Q: What is the target, and where does the binder sit on it?

A: It is a bacterial GIY-YIG domain-containing protein, possibly just one domain of it. The binder, a nanobody, is modelled against a site made of strands, helices and connecting loops.

Q: The target sequence is: MAWTYILECSDGSFYTGSTALDDVEARVWQHNNDPDRGANFTRKRRPVHLAYAEQFDRIDDAFAREKQIQGWSRAKKLALIHHRGEDLPALAHPKPVAGEPS

The starting nanobody is: QVQLVESGGGLVQPGGSLRLSCAASGFTFSYFHMNWVRQPPGKGLEWVSDILGGGGLKTYVDSVEGRFTIIRDNDKKMVYLQMTSLKTEDTAVYYCAKDPLRIKGRWGFHEGQGTQVTVSS

Predicted complex (target, then binder):
Amino acid sequence: MAWTYILECSDGSFYTGSTALDDVEARVWQHNNDPDRGANFTRKRRPVHLAYAEQFDRIDDAFAREKQIQGWSRAKKLALIHHRGEDLPALAHPKPVAGEPS
Amino acid sequence: QVQLVESGGGLVQPGGSLRLSCAASGFTFSYFHMNWVRQPPGKGLEWVSDILGGGGLKTYVDSVEGRFTIIRDNDKKMVYLQMTSLKTEDTAVYYCAKDPLRIKGRWGFHEGQGTQVTVSS
């Protein structure tokens, strides 16, 4: 299990990374707090916040996605972060469409 | 476990105002992007607004821009939606949602039970 993620840094910049950690929140903690396991870019721009996360079965796929996103313009990263032009996120618990017969 | 509790909905006349609240627990609140989504009667989910963990970047669906304001208080683990100039088309169940995770091409939210907003003359 692996993650590709985008962090919002304290200066408003975005950092893209990947991790084999099961919990992406643990990776955000490392970026904010760990003296060795973060990144120089984020260490200089703390605190950082999670803006986007995408799960993969394999770290190789998460890394490929990281490299793809790193090549994007800021506008394209923002479009991904805000889910514009894609299907709306599914609720964690399925709900009936309002007004439909059940 | 993630828990989100929405409140502040009600019946209001067109042109009126409401402030929705969402209390969050069970996760490191400031790490996550927070959203408001809504489900109008007889329709699917519509994304309304989001706010990044730092609180600086906010976005809105075009139909509510200039009328709605999203606010977060990371110390109290609260997110709010200040709604003004309400219209009948704003009638919906409003959900507060933790930022979605994309798992194998599908988006997943953690959301609360919702709060009903009804705009009717």

How are its mutants judged?

A: Every structure and outcome here is computed, with nothing measured in a lab. Each mutant is compared with the current lead, the best design so far. Numbering runs sequentially along each chain and follows no antibody scheme.

Q: Binder Tyr31, in CDR1, rests against target Glu25, Val28 and Trp29 and shares a backbone hydrogen bond with Leu50. Tell me whether Tyr31→Arg affects binding.

A: It seems to: predicted binding weakens. The mutant cannot be placed reliably, so its contacts are unknown. A flexible, charged side chain probably replaces the ring poorly against valine and tryptophan.

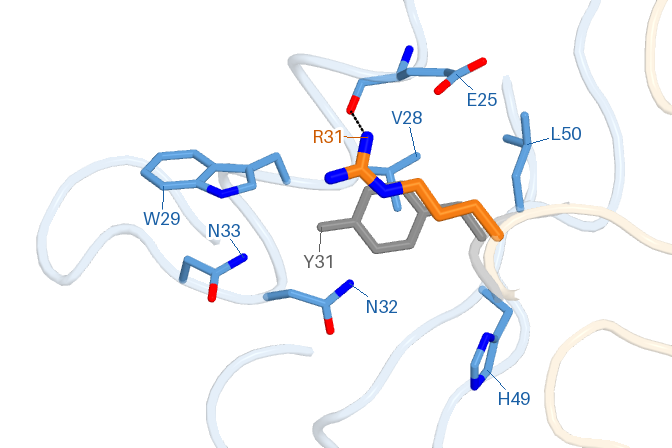
Tyr31→Arg, with the old side chain gray, the new one orange and target residues, including Glu25, Val28 and Trp29, blue. Only one of the repeated predictions is pictured each time, with dashes for its possible hydrogen bonds; a bond that most other predictions lack is treated as absent in the text.

Q: Binder Leu101, in CDR3, leans on target Trp3. Would a Leu101→Gly mutant lose grip?

A: No, its predicted grip tightens, and it becomes the current lead. Gly101 only grazes target Ala53. Binder Asp99 gains a hydrogen bond to target His83, while binder Pro100 leaves His83 and binder Trp107 loses its bond to target Glu86. Glycine's backbone freedom may let the loop settle better.

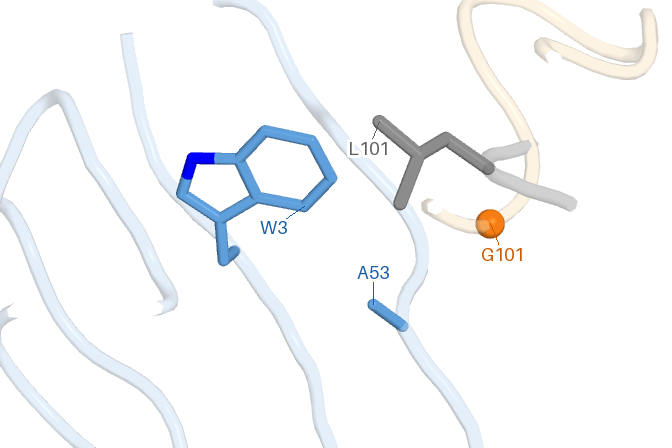
Leu101→Gly beside target Trp3 and Ala53.

Q: Binder Phe32 lies against target Glu25 and Leu50. Does Phe32→Tyr confer improved recognition?

A: No, predicted recognition worsens. Tyr32 keeps both contacts and hydrogen-bonds to Glu25, but binder Thr28 loses its backbone bond to that glutamate, and binder Tyr31 comes off target Trp29. The hydroxyl may compete for a partner that is already engaged.

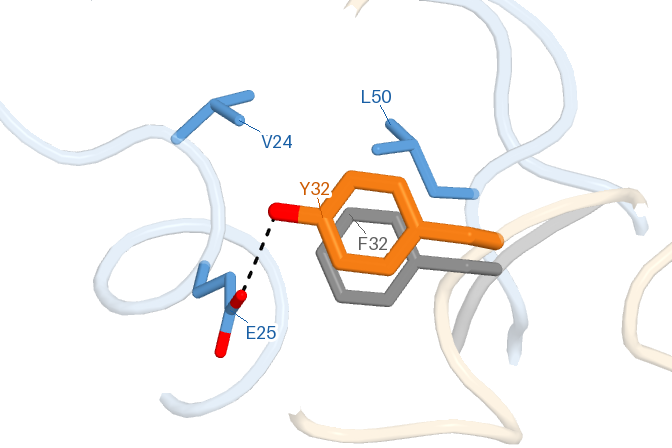
Phe32→Tyr beside target Val24, Glu25 and Leu50.

Q: Binder Leu52, in CDR2, touches target Glu8 and Ala51. Does Leu52→Val give the target a stronger partner than the current lead?

A: No, a weaker one is predicted. Valine hardly reaches Glu8, binder His33 loses contact with target Ile81, and binder Lys104 loses its salt bridge to target Asp57. Valine is probably too short to fill this space.

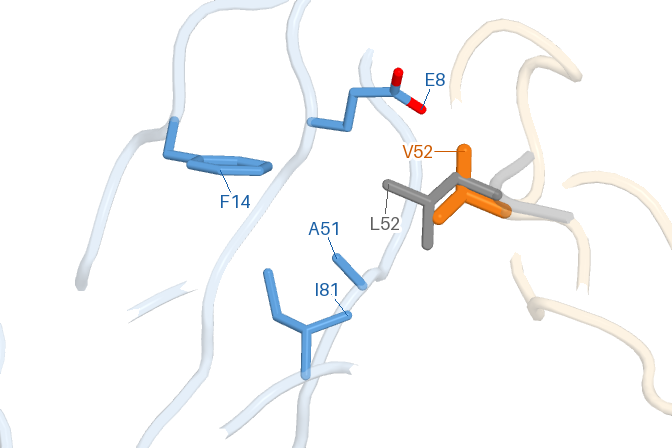
Leu52→Val beside target Glu8, Ala51 and Ile81.

Q: Binder Gly53 just brushes target Glu8 and His49. Say we engineer in Gly53→Thr. Gain, loss, or no real change?

A: A predicted loss. Threonine contacts His49 and hydrogen-bonds to it, but binder Thr28 loses its backbone bond to target Glu25, and binder Tyr95 leaves target Leu91. Making room for a side chain may displace the binder elsewhere.

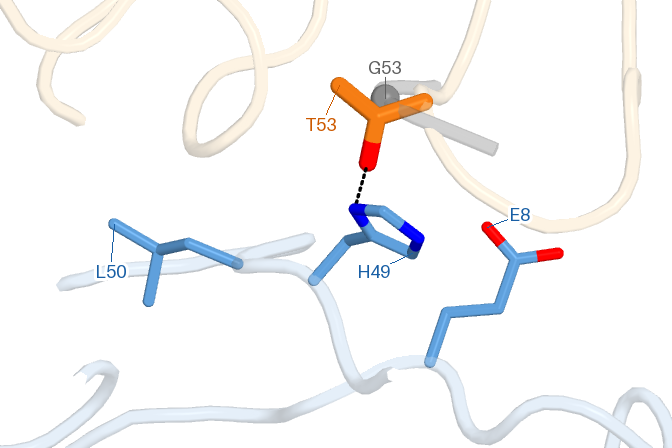
Gly53→Thr beside target Glu8, His49 and Leu50.

Q: Returning to binder Leu52, against target Glu8 and Ala51, tell me whether Leu52→Tyr affects binding.

A: It seems to: modelled binding weakens. Tyrosine keeps those contacts, reaches target Ile81 and hydrogen-bonds to His82. However, the binder shifts, and the losses include the bond from binder Asp99 to target His83. With valine also worse, the site seems to suit leucine's intermediate size.

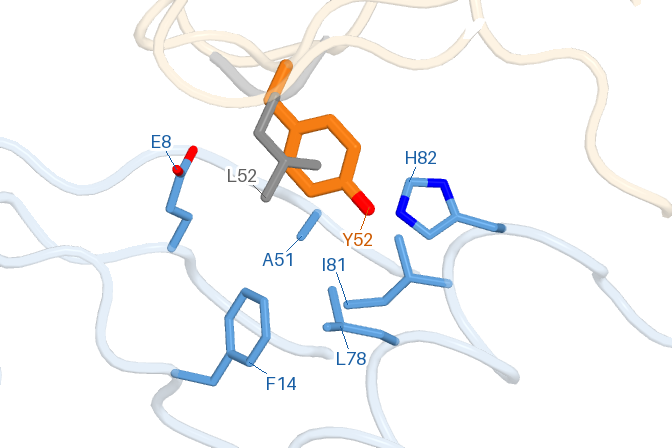
Leu52→Tyr beside target Glu8, Ala51, Ile81 and His82.

Q: Binder Tyr31 has its ring against target Glu25, Val28 and Trp29. If the Tyr31→Trp mutant were made, would it lose grip?

A: Yes, its predicted grip loosens greatly. No dependable binding arrangement emerges. Being aromatic is apparently not enough, and the larger double ring may not fit against this helix.

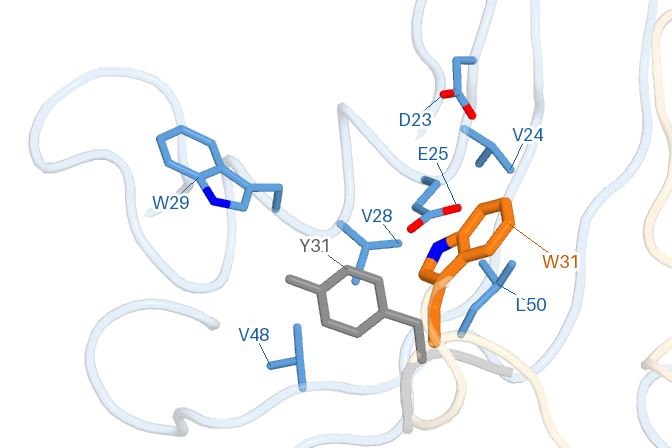
Tyr31→Trp laid onto the earlier design's pose, beside target Glu25, Val28 and Trp29.

Q: Binder Leu57 rests on target His82. Does Leu57→Lys improve recognition?

A: No, computed recognition worsens. Lysine still touches His82, and binder Trp107 and Phe109 gain contacts with target Asp87 and Leu88, respectively. The contacts don't explain the decline.

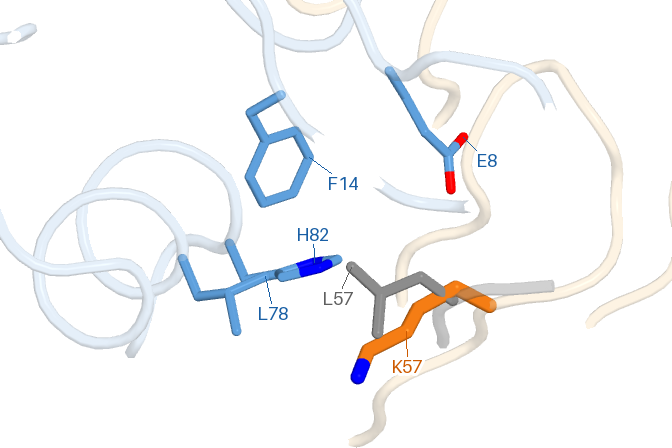
Leu57→Lys beside target Phe14, Leu78 and His82.

Q: Binder His33 hydrogen-bonds to the backbone of target Ala51 and touches Ile81. Does His33→Lys make a stronger partner than the current lead?

A: Yes, a far stronger one by prediction, and this mutant, which keeps Gly101, becomes the current lead. Lys33 hydrogen-bonds to the backbone of target Ile81 instead. The gain may come from that bond or from removing a rigid ring that fits poorly.

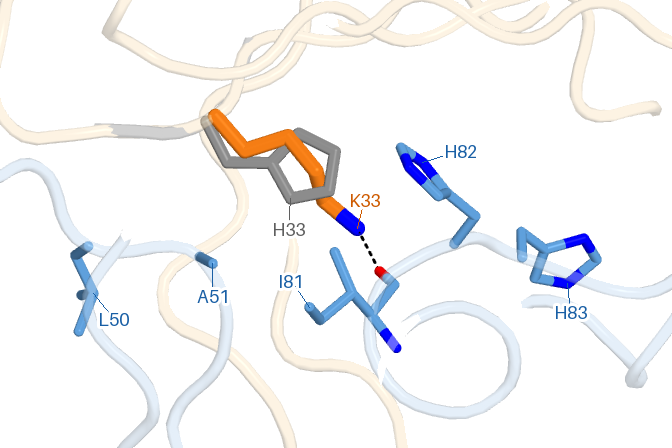
His33→Lys beside target Ala51, Ile81 and His83.

Q: Binder Lys104 forms a salt bridge with target Asp57. Say we introduce Lys104→Asn. Gain, loss, or no real change?

A: No real change is predicted, so Lys104 stays. Asparagine only skims target Gln55, while binder Phe109 gains contact with target Leu91. The bridge may be worth little, as is common for charge pairs exposed to water.

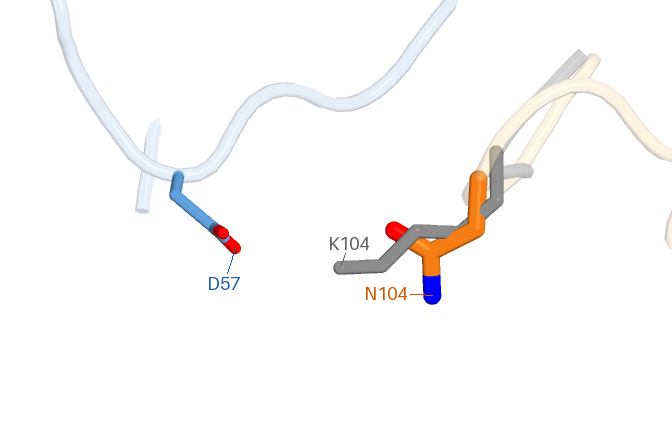
Lys104→Asn beside target Asp57.

Q: Binder Pro100 makes only glancing contact with target Trp3 and Ala53. Tell me whether Pro100→Thr affects binding.

A: It seems to: predicted binding improves, and Thr100 joins Lys33 and Gly101 in the current lead. Threonine itself scarcely meets Trp3, but binder Arg102 gains a salt bridge to target Asp87. Releasing proline's backbone constraint may help CDR3 position its other residues.

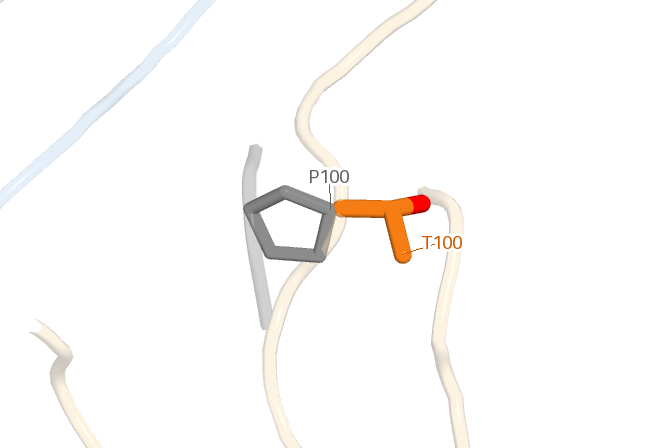
Close-up of Pro100→Thr, with no target residue near enough to draw.

Q: Binder Lys33 now lies against target Ile81, hydrogen-bonding to its backbone and to target His83. Would Lys33→Val lose grip?

A: No, its predicted grip stays about the same, and Lys33 is kept. Valine sits against target Ala51 without either bond, and binder Leu45 picks up target Leu88. This suggests that the earlier gain owes more to removing histidine than to lysine's charge or bonds.

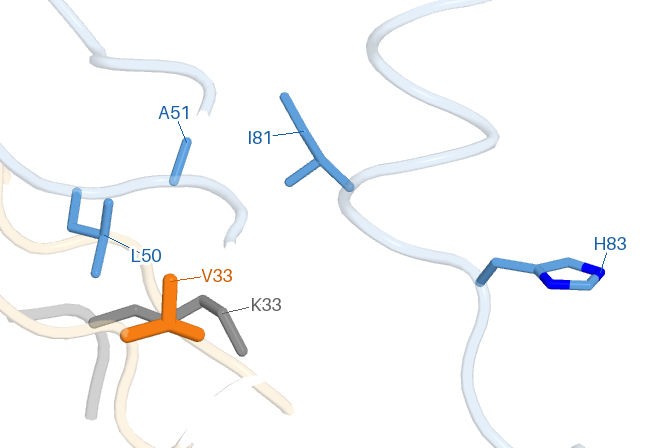
Lys33→Val beside target Ala51, Ile81 and His83.

Q: Binder Phe27 hardly touches target Glu25. Does Phe27→Lys confer better recognition?

A: No, recognition is predicted to worsen. Lysine finds no lasting target contact, and neighbouring binder Thr28 loses its backbone bond to Glu25. Phenylalanine may support the shape of CDR1 from within.

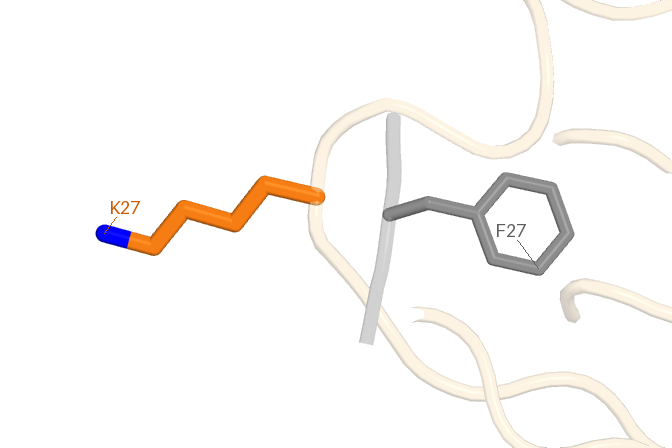
Phe27→Lys, with the old binder laid onto the new pose and no target residue near enough to draw.

Q: Binder Arg102 pairs its backbone with target Ala53 and Gln55, touches Glu54 and bridges to Asp87. Does Arg102→Trp give the target a stronger partner?

A: No, an equivalent one is predicted, so Arg102 stays. Tryptophan keeps the backbone bonds and lies against target Tyr52, Glu54 and His83. The binder shifts, and its Trp47, Asp50 and Trp107 lose some packing. The backbone pairing probably matters most, with new ring contacts offsetting the losses.

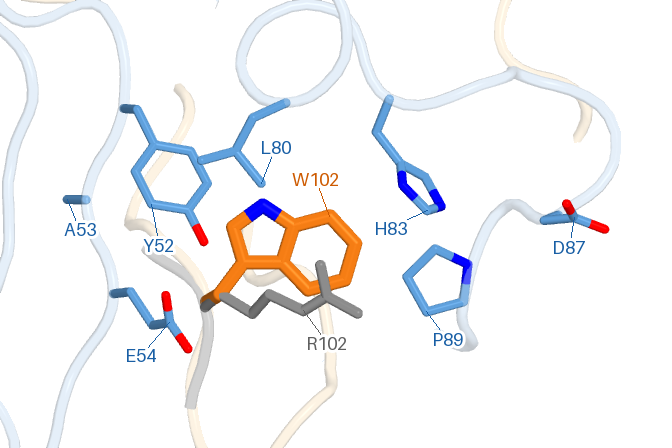
Arg102→Trp beside target Tyr52, Glu54, His83 and Asp87.

Q: Binder Phe109 contacts target His83 and Leu91. Say we make Phe109→Tyr. Gain, loss, or no real change?

A: No real change in computed binding, and Phe109 remains. Tyrosine instead meets target Pro89 and shares a backbone hydrogen bond with Ala92. The two arrangements may be worth about the same.

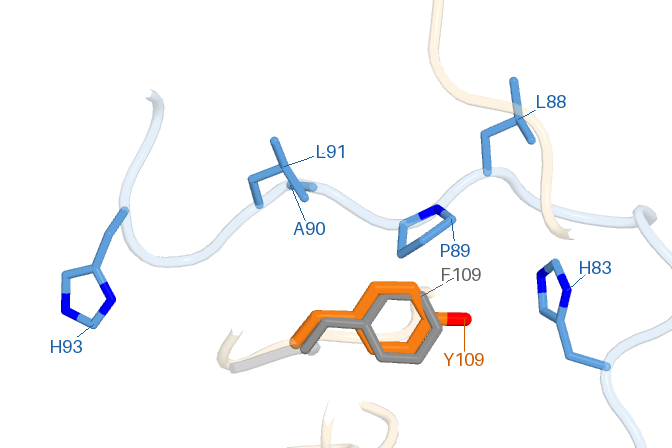
Phe109→Tyr beside target His83, Pro89 and Leu91.

Q: Binder Phe32 still sits against target Glu25 and Leu50. Tell me whether Phe32→Arg affects binding.

A: It seems to: predicted binding weakens. Arginine keeps both contacts and forms a salt bridge with Glu25, but binder Thr28 loses its backbone bond there. The links from binder Thr59 to target His82 and binder Arg102 to target Asp87 also go. As with tyrosine, a new polar partner for Glu25 seems to disturb a better arrangement.

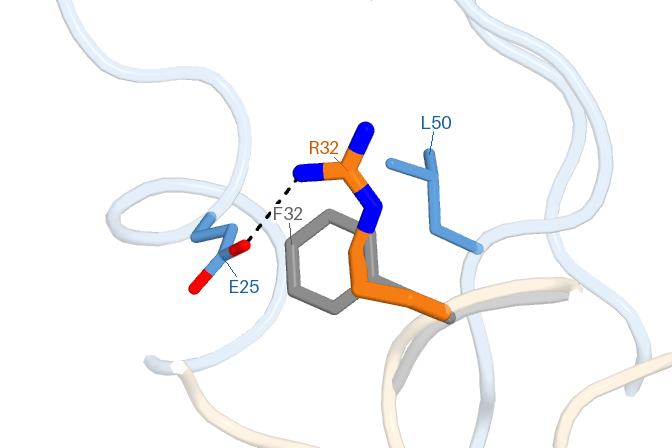
Phe32→Arg beside target Glu25 and Leu50.

Q: Binder Tyr31 covers target Glu25, Val28 and Trp29. Does Tyr31→His improve recognition?

A: No, predicted recognition is far worse. Histidine keeps Val28 and the backbone bond to target Leu50, and adds a hydrogen bond to target Asn32, but loses Glu25 and Trp29. Taken with arginine and tryptophan, this suggests a surface closely matched to tyrosine's size and shape.

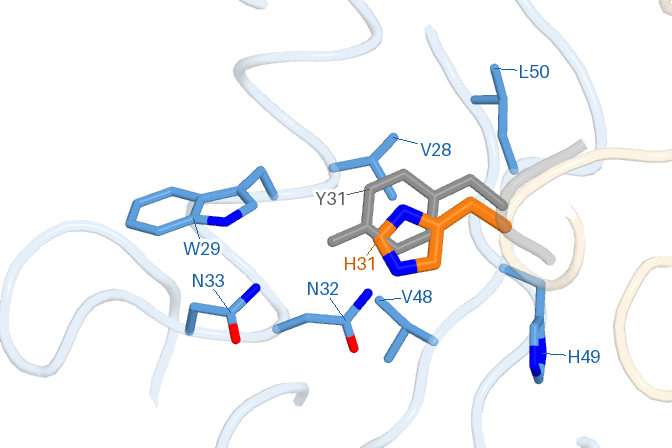
Tyr31→His beside target Val28, Trp29, Asn32 and Leu50.

Q: Binder Trp107 nestles among target Tyr52, His83, Asp87 and Leu91. Does Trp107→Phe make a stronger partner than the current lead?

A: No, a comparable one by prediction, so Trp107 stays. Phenylalanine keeps Tyr52 and His83, meets target Pro89 and pairs its backbone with Ala90. Binder Lys33 loses its bond to target Ile81, and binder Arg102 its salt bridge. A smaller ring seems sufficient.

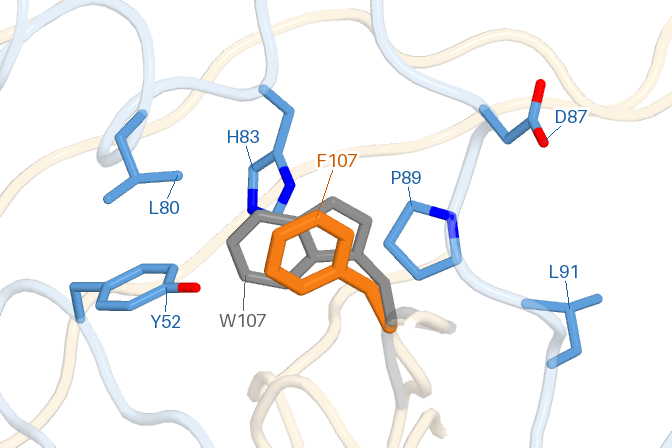
Trp107→Phe beside target Tyr52, His83 and Pro89.

Q: Starting from those same contacts of binder Trp107, say we engineer in Trp107→Tyr. Gain, loss, or no real change?

A: No real change is predicted, and the current lead stands. Tyrosine touches target Tyr52, His83 and Pro89 and hydrogen-bonds to the backbone of Leu80. Binder Leu45 and Tyr95 gain contacts, while binder Arg102 again loses its bridge. All three rings reach target Tyr52 and His83, which may be what counts.

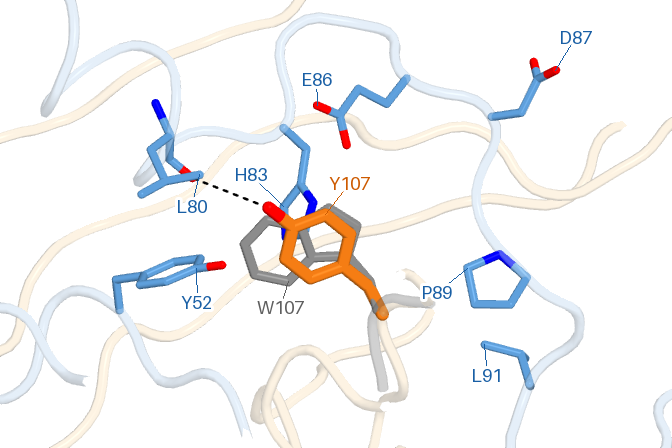
Trp107→Tyr beside target Tyr52, Leu80, His83 and Pro89.

Q: Which design ranks best overall?

A: The one carrying His33→Lys, Pro100→Thr and Leu101→Gly. It is predicted to bind far better than the start, with a confidently modelled interface.

Its sequence is: QVQLVESGGGLVQPGGSLRLSCAASGFTFSYFKMNWVRQPPGKGLEWVSDILGGGGLKTYVDSVEGRFTIIRDNDKKMVYLQMTSLKTEDTAVYYCAKDTGRIKGRWGFHEGQGTQVTVSS

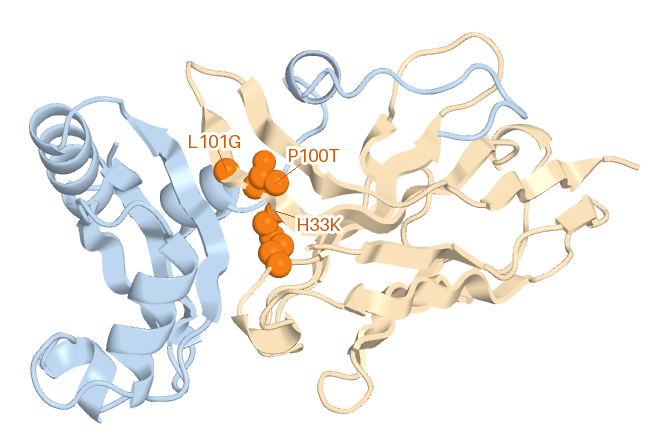
The whole final complex, with the target pale blue, the binder pale orange and side chains that differ from the start as orange spheres.

Q: What does this target want from a binder?

A: Around target Glu25, Val28, Trp29 and Leu50, the predictions favor binder Tyr31 and Phe32, with Thr28 bonded to the glutamate and Phe27 retained beside it. In CDR2 they favor medium-sized, nonpolar leucines at 52 and 57 and glycine at 53. At binder position 33, lysine and valine do about equally well, and histidine is best avoided. Binder Asp50 and Thr59 hydrogen-bond to target His82, and binder Asp99 to target His83, though no mutation tests them.

In CDR3, the predictions favor threonine at 100 and glycine at 101, probably for loop shape, with the backbone of 102 paired to target Ala53 and Gln55. The aromatic rings tried at binder positions 107 and 109 are interchangeable, and the salt bridges from 102 and 104 each look dispensable. The predictions disfavor resizing binder residues 31 and 52, and adding polar contacts at 32 or 53 that come at the expense of existing ones.